User: A loop glutamine, flanked by alanine and methionine, stands out at this site on the flagellar assembly factor FliW from Microbacteriaceae. How does this antibody Fv meet it?

Target: MTTTVEFLAAPVGLEPLRDFQLSPVDGADHLYALRSLADPDVRLYLLDGMLFPSYAPELTDEQAAELALRSSDDAALYLVVNPSTAQMTVNLLAPIVVNARSGRAAQVILEDKTWSIAAPLSGLI

Starting Fv: VH: QVQLVQSGAEVKKPGASVKVSCKAFGYTRSLYSFHWVRQAPGQGLEWVGWIIPPIGETNYAQKFQGRVTMTRDTSISTAYMELSRLRSDDTAVYYCARNNVRINAMDIWGQGTMVTVSS VL: DIQMTQSPSSVSASVGDRVTIACRASESVNSYLNWYQQRPGKAPQLLIYAASNLHSGVPSRFSGSGSGTDFTLTINSLQPEDFATYYCQQLNSSPLTFGGGTKLEIK

In silico complex, binder last:
């Protein structure tokens, strides 16, 4: 399902881009492309957080309030994929969180800094 | 069950290019990468690079940068490796292999494509 | 590049023997080390992934051990079908690299 998402602040390194399209990638279940509406050459690849049942990051109350989350069921988690390493990795420290009702989104930098920015997929799934 | 079937043997002259295909049958819908590995006659295995077919991203061994291009056509489940400016030491069997992301290993291999470069 | 050194380069053994093949990396590859078997005229086949995990369908007489720089493939009770060349391969760093191979001859 293709969804428009609006970031509260641009994802890290993508300033000033805030409006994106989130769409599934054909041929790879749970993989999404996050493409800027303003600059179509800017895109990220995301894996659905549902692939990672042991990954249960905690948002601060302020982070949840800024996204207008009523409960954890309102939040969709996505992990940024880095395909350019010797192994495919995901960023566990800075997930993308989308309010599934409104399409408001943020890249949340978690307070627990022990999460890896480049976690190998083979260890997680 | 996934199977990889490669294109047939090629005989080329130095300076030419070759394009080898690798078609996947019984493909699953999980995230994966395809690797190309070559083996000169009587020699060991040498990694050439990989492509992630769903997204088109590639990574090449530095030795092949500038001479190799890996592409795919997802509509027919086929990956390609093109090697240009061939020389006699490019003579090898070229394998494609699927890397299973869950175990991080090349668990399915094509039958190999012999590329012979001779004048 | 991480260099992978296999020893011995060849070994001859009898059916029923225990065979050990060593693989040494020039720097730590943690446990990102796979083993492949290649029978004459055939494509390689995965035996062991992540240093010690037996791939599905591989006989239990195969086992892998090690971490860091030193790794071992062991074949207990060698069978005639084990005549092949064995390769280790690291996946810690690009470029991915293979050992030079160990040819196993059965008498």

Expert: With each chain numbered sequentially, that glutamine is target Q87, which lies against light-chain Y32 and heavy-chain N104. The heavy chain also covers target P83 and M88 and reaches out to D29 and I125. All structures and binding effects here are computational predictions that experiments would have to confirm.

User: What does heavy-chain R102T do?

Expert: It is inferior to the start by the score. In CDR-H3, arginine rests against target I125 and hydrogen-bonds to its backbone. Threonine only grazes target S122 and I125, probably because it lacks the reach. The start remains the current lead.

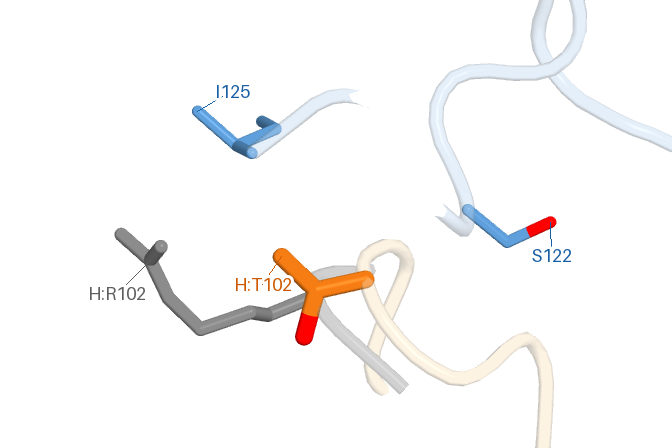
Heavy-chain R102T, with the old side chain gray, the new one orange, and target S122 and I125 blue. Each close-up shows one of several predicted models, with close polar atoms joined by dashes; the text follows the consensus of the predictions, so the two can differ.

User: And light-chain S94I?

Expert: This variant is superior by the score and becomes the current lead. The CDR-L3 serine has no stable contact, whereas isoleucine lies against target T85 and A86, plausibly giving that loop a nonpolar surface to rest on. Heavy-chain W50 also trades target P83 for A86, and heavy-chain E57 gains a hydrogen bond to target S84.

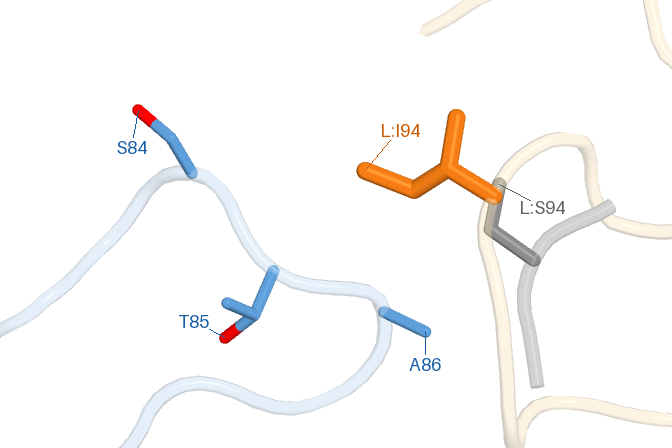
Light-chain S94I beside target S84, T85 and A86.

User: How does heavy-chain I55F/R102K fare?

Expert: By the score it is inferior, so the current lead stands. In CDR-H2, I55 meets target Y45 and P83, and phenylalanine adds target L31 and V81. Lysine at 102 touches target I125, as arginine does. The contacts don't explain the decline, and neither substitution can be blamed alone.

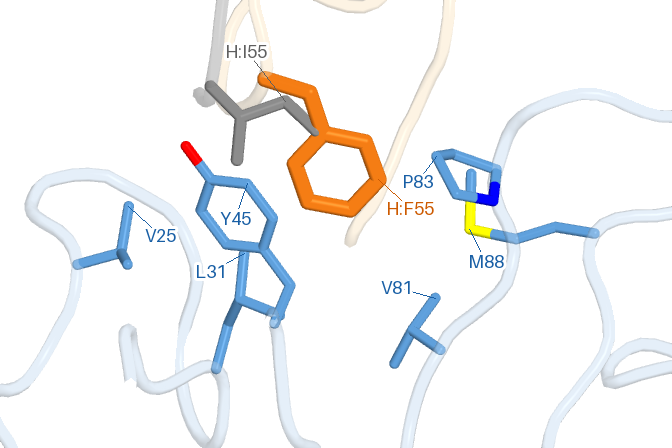
Heavy-chain I55F among target L31, Y45, V81 and P83.

User: What about heavy-chain N104Y with light-chain N92L?

Expert: The pair is inferior by the score and is dropped. In CDR-H3, N104 contacts and hydrogen-bonds to target Q87. Tyrosine bonds to the backbone of target Q87, M88 and L121 and extends to P120 and S122. In CDR-L3, position 92 goes from brushing target A86 to bonding with Q87 through its own backbone. However, heavy-chain E57 loses its bond to target S84 and light-chain I94 loses target A86, so the additions may disturb the neighboring fit.

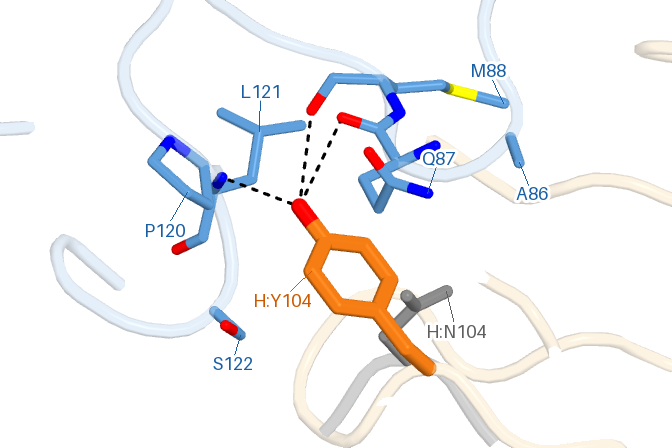
Heavy-chain N104Y with target Q87, M88, P120, L121 and S122.

User: And heavy-chain N59L?

Expert: It is about level by the score and is not kept. Asparagine and leucine both merely skim target S84 from CDR-H2, suggesting a peripheral position. Light-chain I94 loses its contact with target T85 at no evident cost.

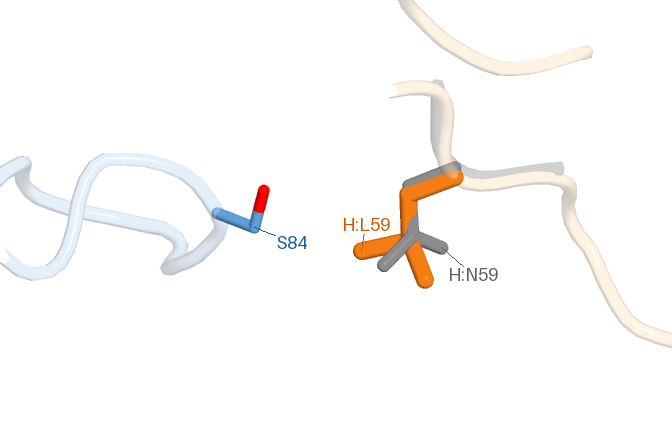
Heavy-chain N59L near target S84.

User: What happens with heavy-chain R29Y/P54Y?

Expert: This variant is inferior by the score, leaving the current lead unchanged. In CDR-H1, R29 lies against target D29, forming a salt bridge and a backbone-to-backbone hydrogen bond. Tyrosine keeps only a faint touch. In CDR-H2, replacing P54 adds target G27 to the existing A28 contact. Losing the hold on D29 may outweigh that gain, though removing proline could also loosen the loop.

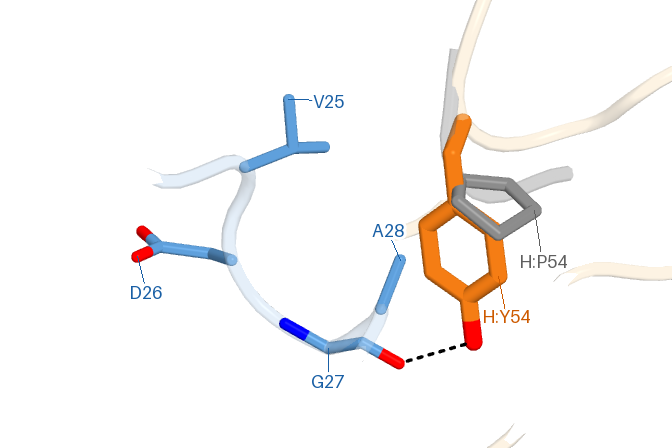
Heavy-chain P54Y alongside target V25, D26, G27 and A28.

User: How about heavy-chain S30T with light-chain Y32F?

Expert: Together they are superior by the score, and both join the current lead. In CDR-H1, threonine brushes target G27 and A28 just as serine does. In CDR-L1, phenylalanine keeps tyrosine's contact with target Q87, so the hydroxyl appears dispensable. These unchanged contacts reveal neither why the pair helps nor which substitution matters.

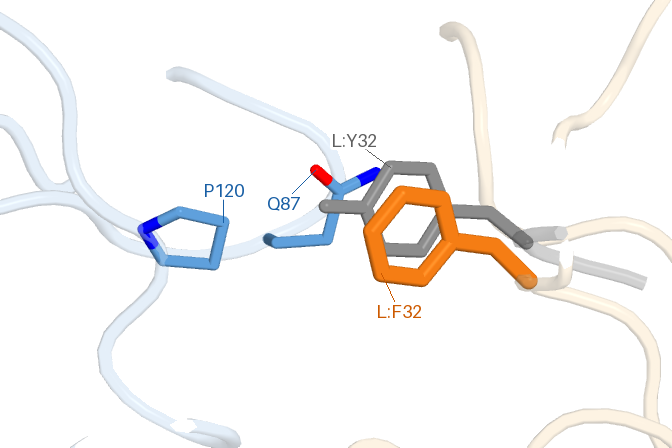
Light-chain Y32F next to target Q87 and P120.

User: What does heavy-chain M106F do?

Expert: It is comparable by the score, and methionine stays. Neither side chain at this CDR-H3 position steadily touches the target. Light-chain F32 gains target P120 and light-chain L96 gains target A86, presumably through indirect shifts.

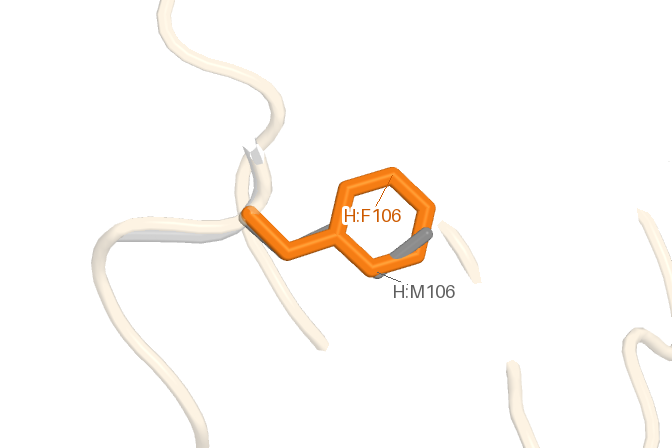
Heavy-chain M106F, with no target residue close enough to draw.

User: And heavy-chain N104S?

Expert: By the score it roughly ties with the current lead, which keeps asparagine. There N104 rests against target Q87, while serine hydrogen-bonds to Q87 and S122. Light-chain L91 also settles against target A86 and Q87. The new hydrogen bonds may only repay the cost of taking polar groups out of water.

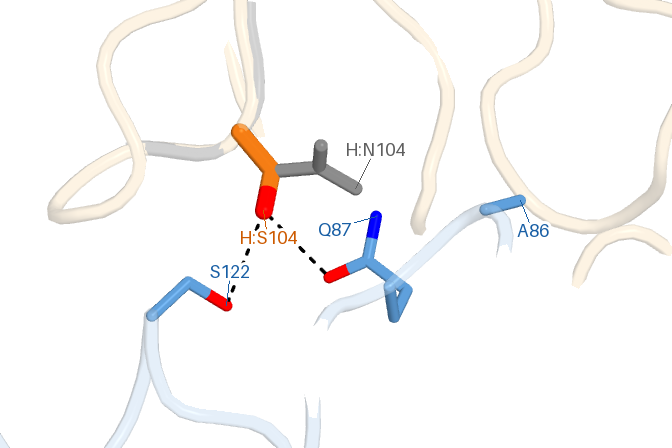
Heavy-chain N104S with target A86, Q87 and S122.

User: What about heavy-chain R29Q?

Expert: It is essentially equivalent by the score and is not adopted. Glutamine gives up the salt bridge and packing with target D29 but preserves the backbone hydrogen bond. That suggests the positive charge is dispensable as long as the backbones stay paired.

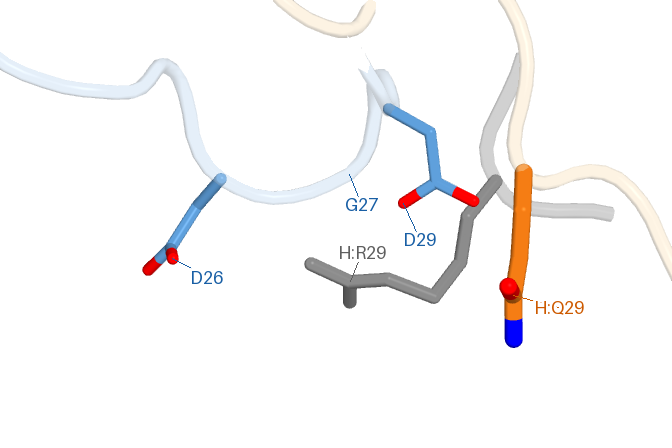
Heavy-chain R29Q near target D26, G27 and D29.

User: How does heavy-chain R29Y/I55T fare?

Expert: It is far inferior by the score and is discarded. Tyrosine loses both the salt bridge and the backbone bond to target D29, only skimming A28 and D29. The smaller, more polar threonine keeps target Y45 but loses P83, and light-chain I94 loses target A86. Weakening several patches at once could explain the large drop, though each substitution's share is unknown.

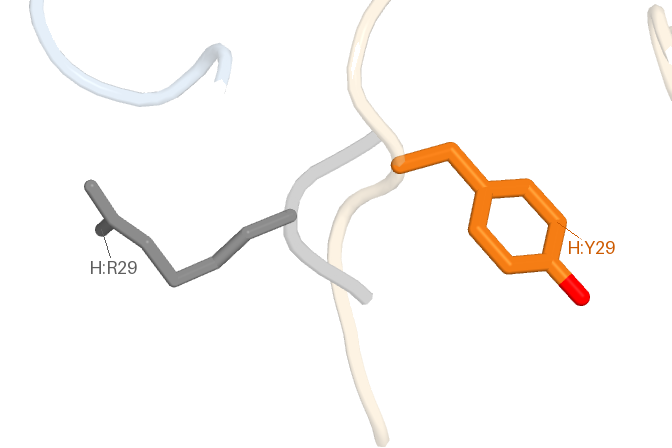
Heavy-chain R29Y, with the old binder overlaid on the new pose and no target residue close enough to draw.

User: And heavy-chain Y32D/N104G?

Expert: This variant is superior by the score and becomes the current lead. In CDR-H1, Y32 grazes target M88, while aspartate has no steady contact. Glycine at 104 replaces packing against target Q87 with light touches on Q87 and S122. The gains appear elsewhere: heavy-chain R29 reaches target A28, and heavy-chain L31 meets the target's own L31 and L47. Smaller side chains may let CDR-H1 settle onto these hydrophobic strand residues, but neither substitution is tested alone.

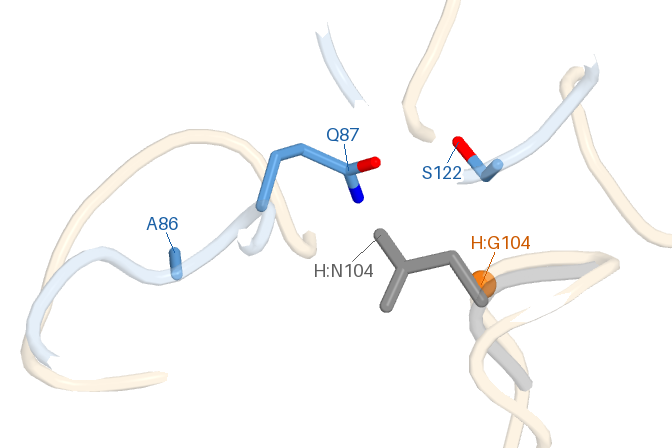
Heavy-chain N104G beside target A86, Q87 and S122.

User: What does light-chain L91F do?

Expert: The result is about even by the score, so leucine stays. Both residues hydrogen-bond to target Q87 through the CDR-L3 backbone. Phenylalanine adds contact with target A86, while heavy-chain R29 loses target A28, and the two changes may cancel.

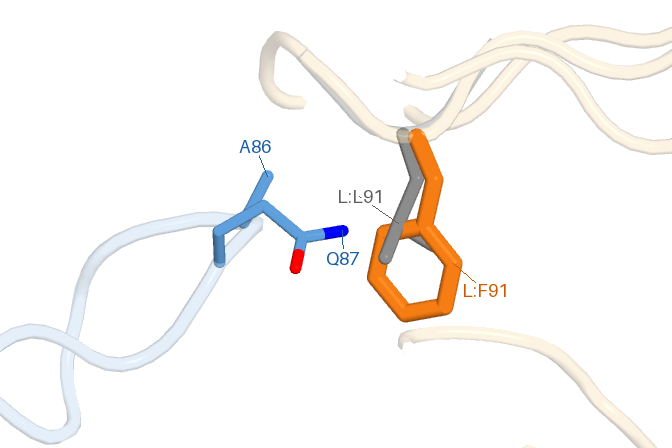
Light-chain L91F next to target A86 and Q87.

User: And light-chain L91Y/I94S?

Expert: The pair is inferior by the score and is not carried forward. Tyrosine lies against target Q87 but lacks leucine's backbone bond to it. Serine keeps target A86 and loses T85. Heavy-chain W50 loses both of those residues, and heavy-chain R29 loses target A28. The decline fits isoleucine's earlier advantage over serine, although tyrosine may contribute.

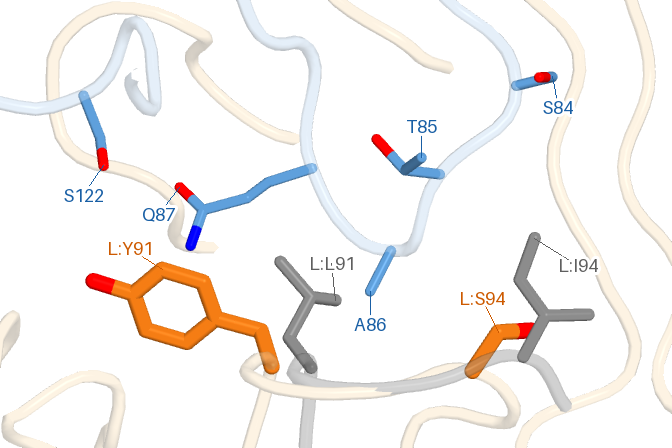
Light-chain L91Y/I94S with target S84, T85, A86, Q87 and S122.

User: Which design is best overall?

Expert: It carries heavy-chain S30T/Y32D/N104G and light-chain Y32F/S94I. It is far superior to the start by the score, and its interface is predicted with confidence.

Final Fv: VH: QVQLVQSGAEVKKPGASVKVSCKAFGYTRTLDSFHWVRQAPGQGLEWVGWIIPPIGETNYAQKFQGRVTMTRDTSISTAYMELSRLRSDDTAVYYCARNNVRIGAMDIWGQGTMVTVSS VL: DIQMTQSPSSVSASVGDRVTIACRASESVNSFLNWYQQRPGKAPQLLIYAASNLHSGVPSRFSGSGSGTDFTLTINSLQPEDFATYYCQQLNSIPLTFGGGTKLEIK

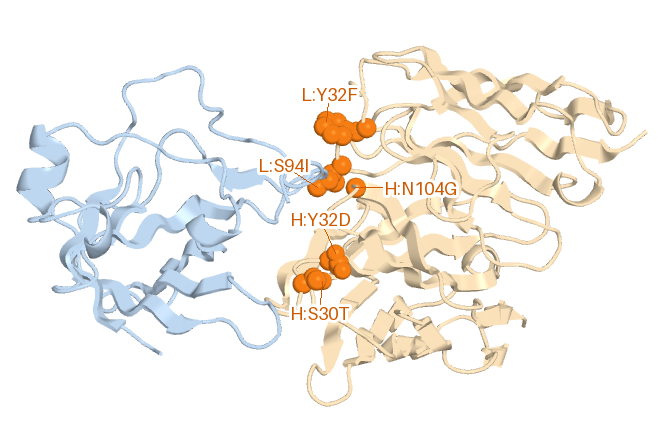
The whole final complex, with the target pale blue, the binder pale orange, and side chains that differ from the start as orange spheres.

User: So what does this target want from a binder?

Expert: The predictions favor nonpolar cover along the target loop from P83 to M88. Heavy-chain I52 and I55 meet P83, heavy-chain W50 and light-chain I94 cover T85 and A86, and heavy-chain L31 and V101 contact M88 and nearby leucines. Of the retained substitutions, only light-chain S94I shows its benefit alone. Target Q87 takes an aromatic ring at light-chain 32 and a backbone hydrogen bond from light-chain 91.

Farther out, they favor a long arginine at heavy-chain 102 reaching target I125, and arginine or glutamine at heavy-chain 29 preserving the backbone bond to target D29. Glycine suits heavy-chain 104, at least alongside heavy-chain D32.

They disfavor threonine at heavy-chain 102 and serine at light-chain 94. On evidence from paired substitutions only, they also caution against replacing heavy-chain I55, and against tyrosine at heavy-chain 29, 54 or 104 or light-chain 91. Extra contacts from a larger side chain do not by themselves improve predicted binding.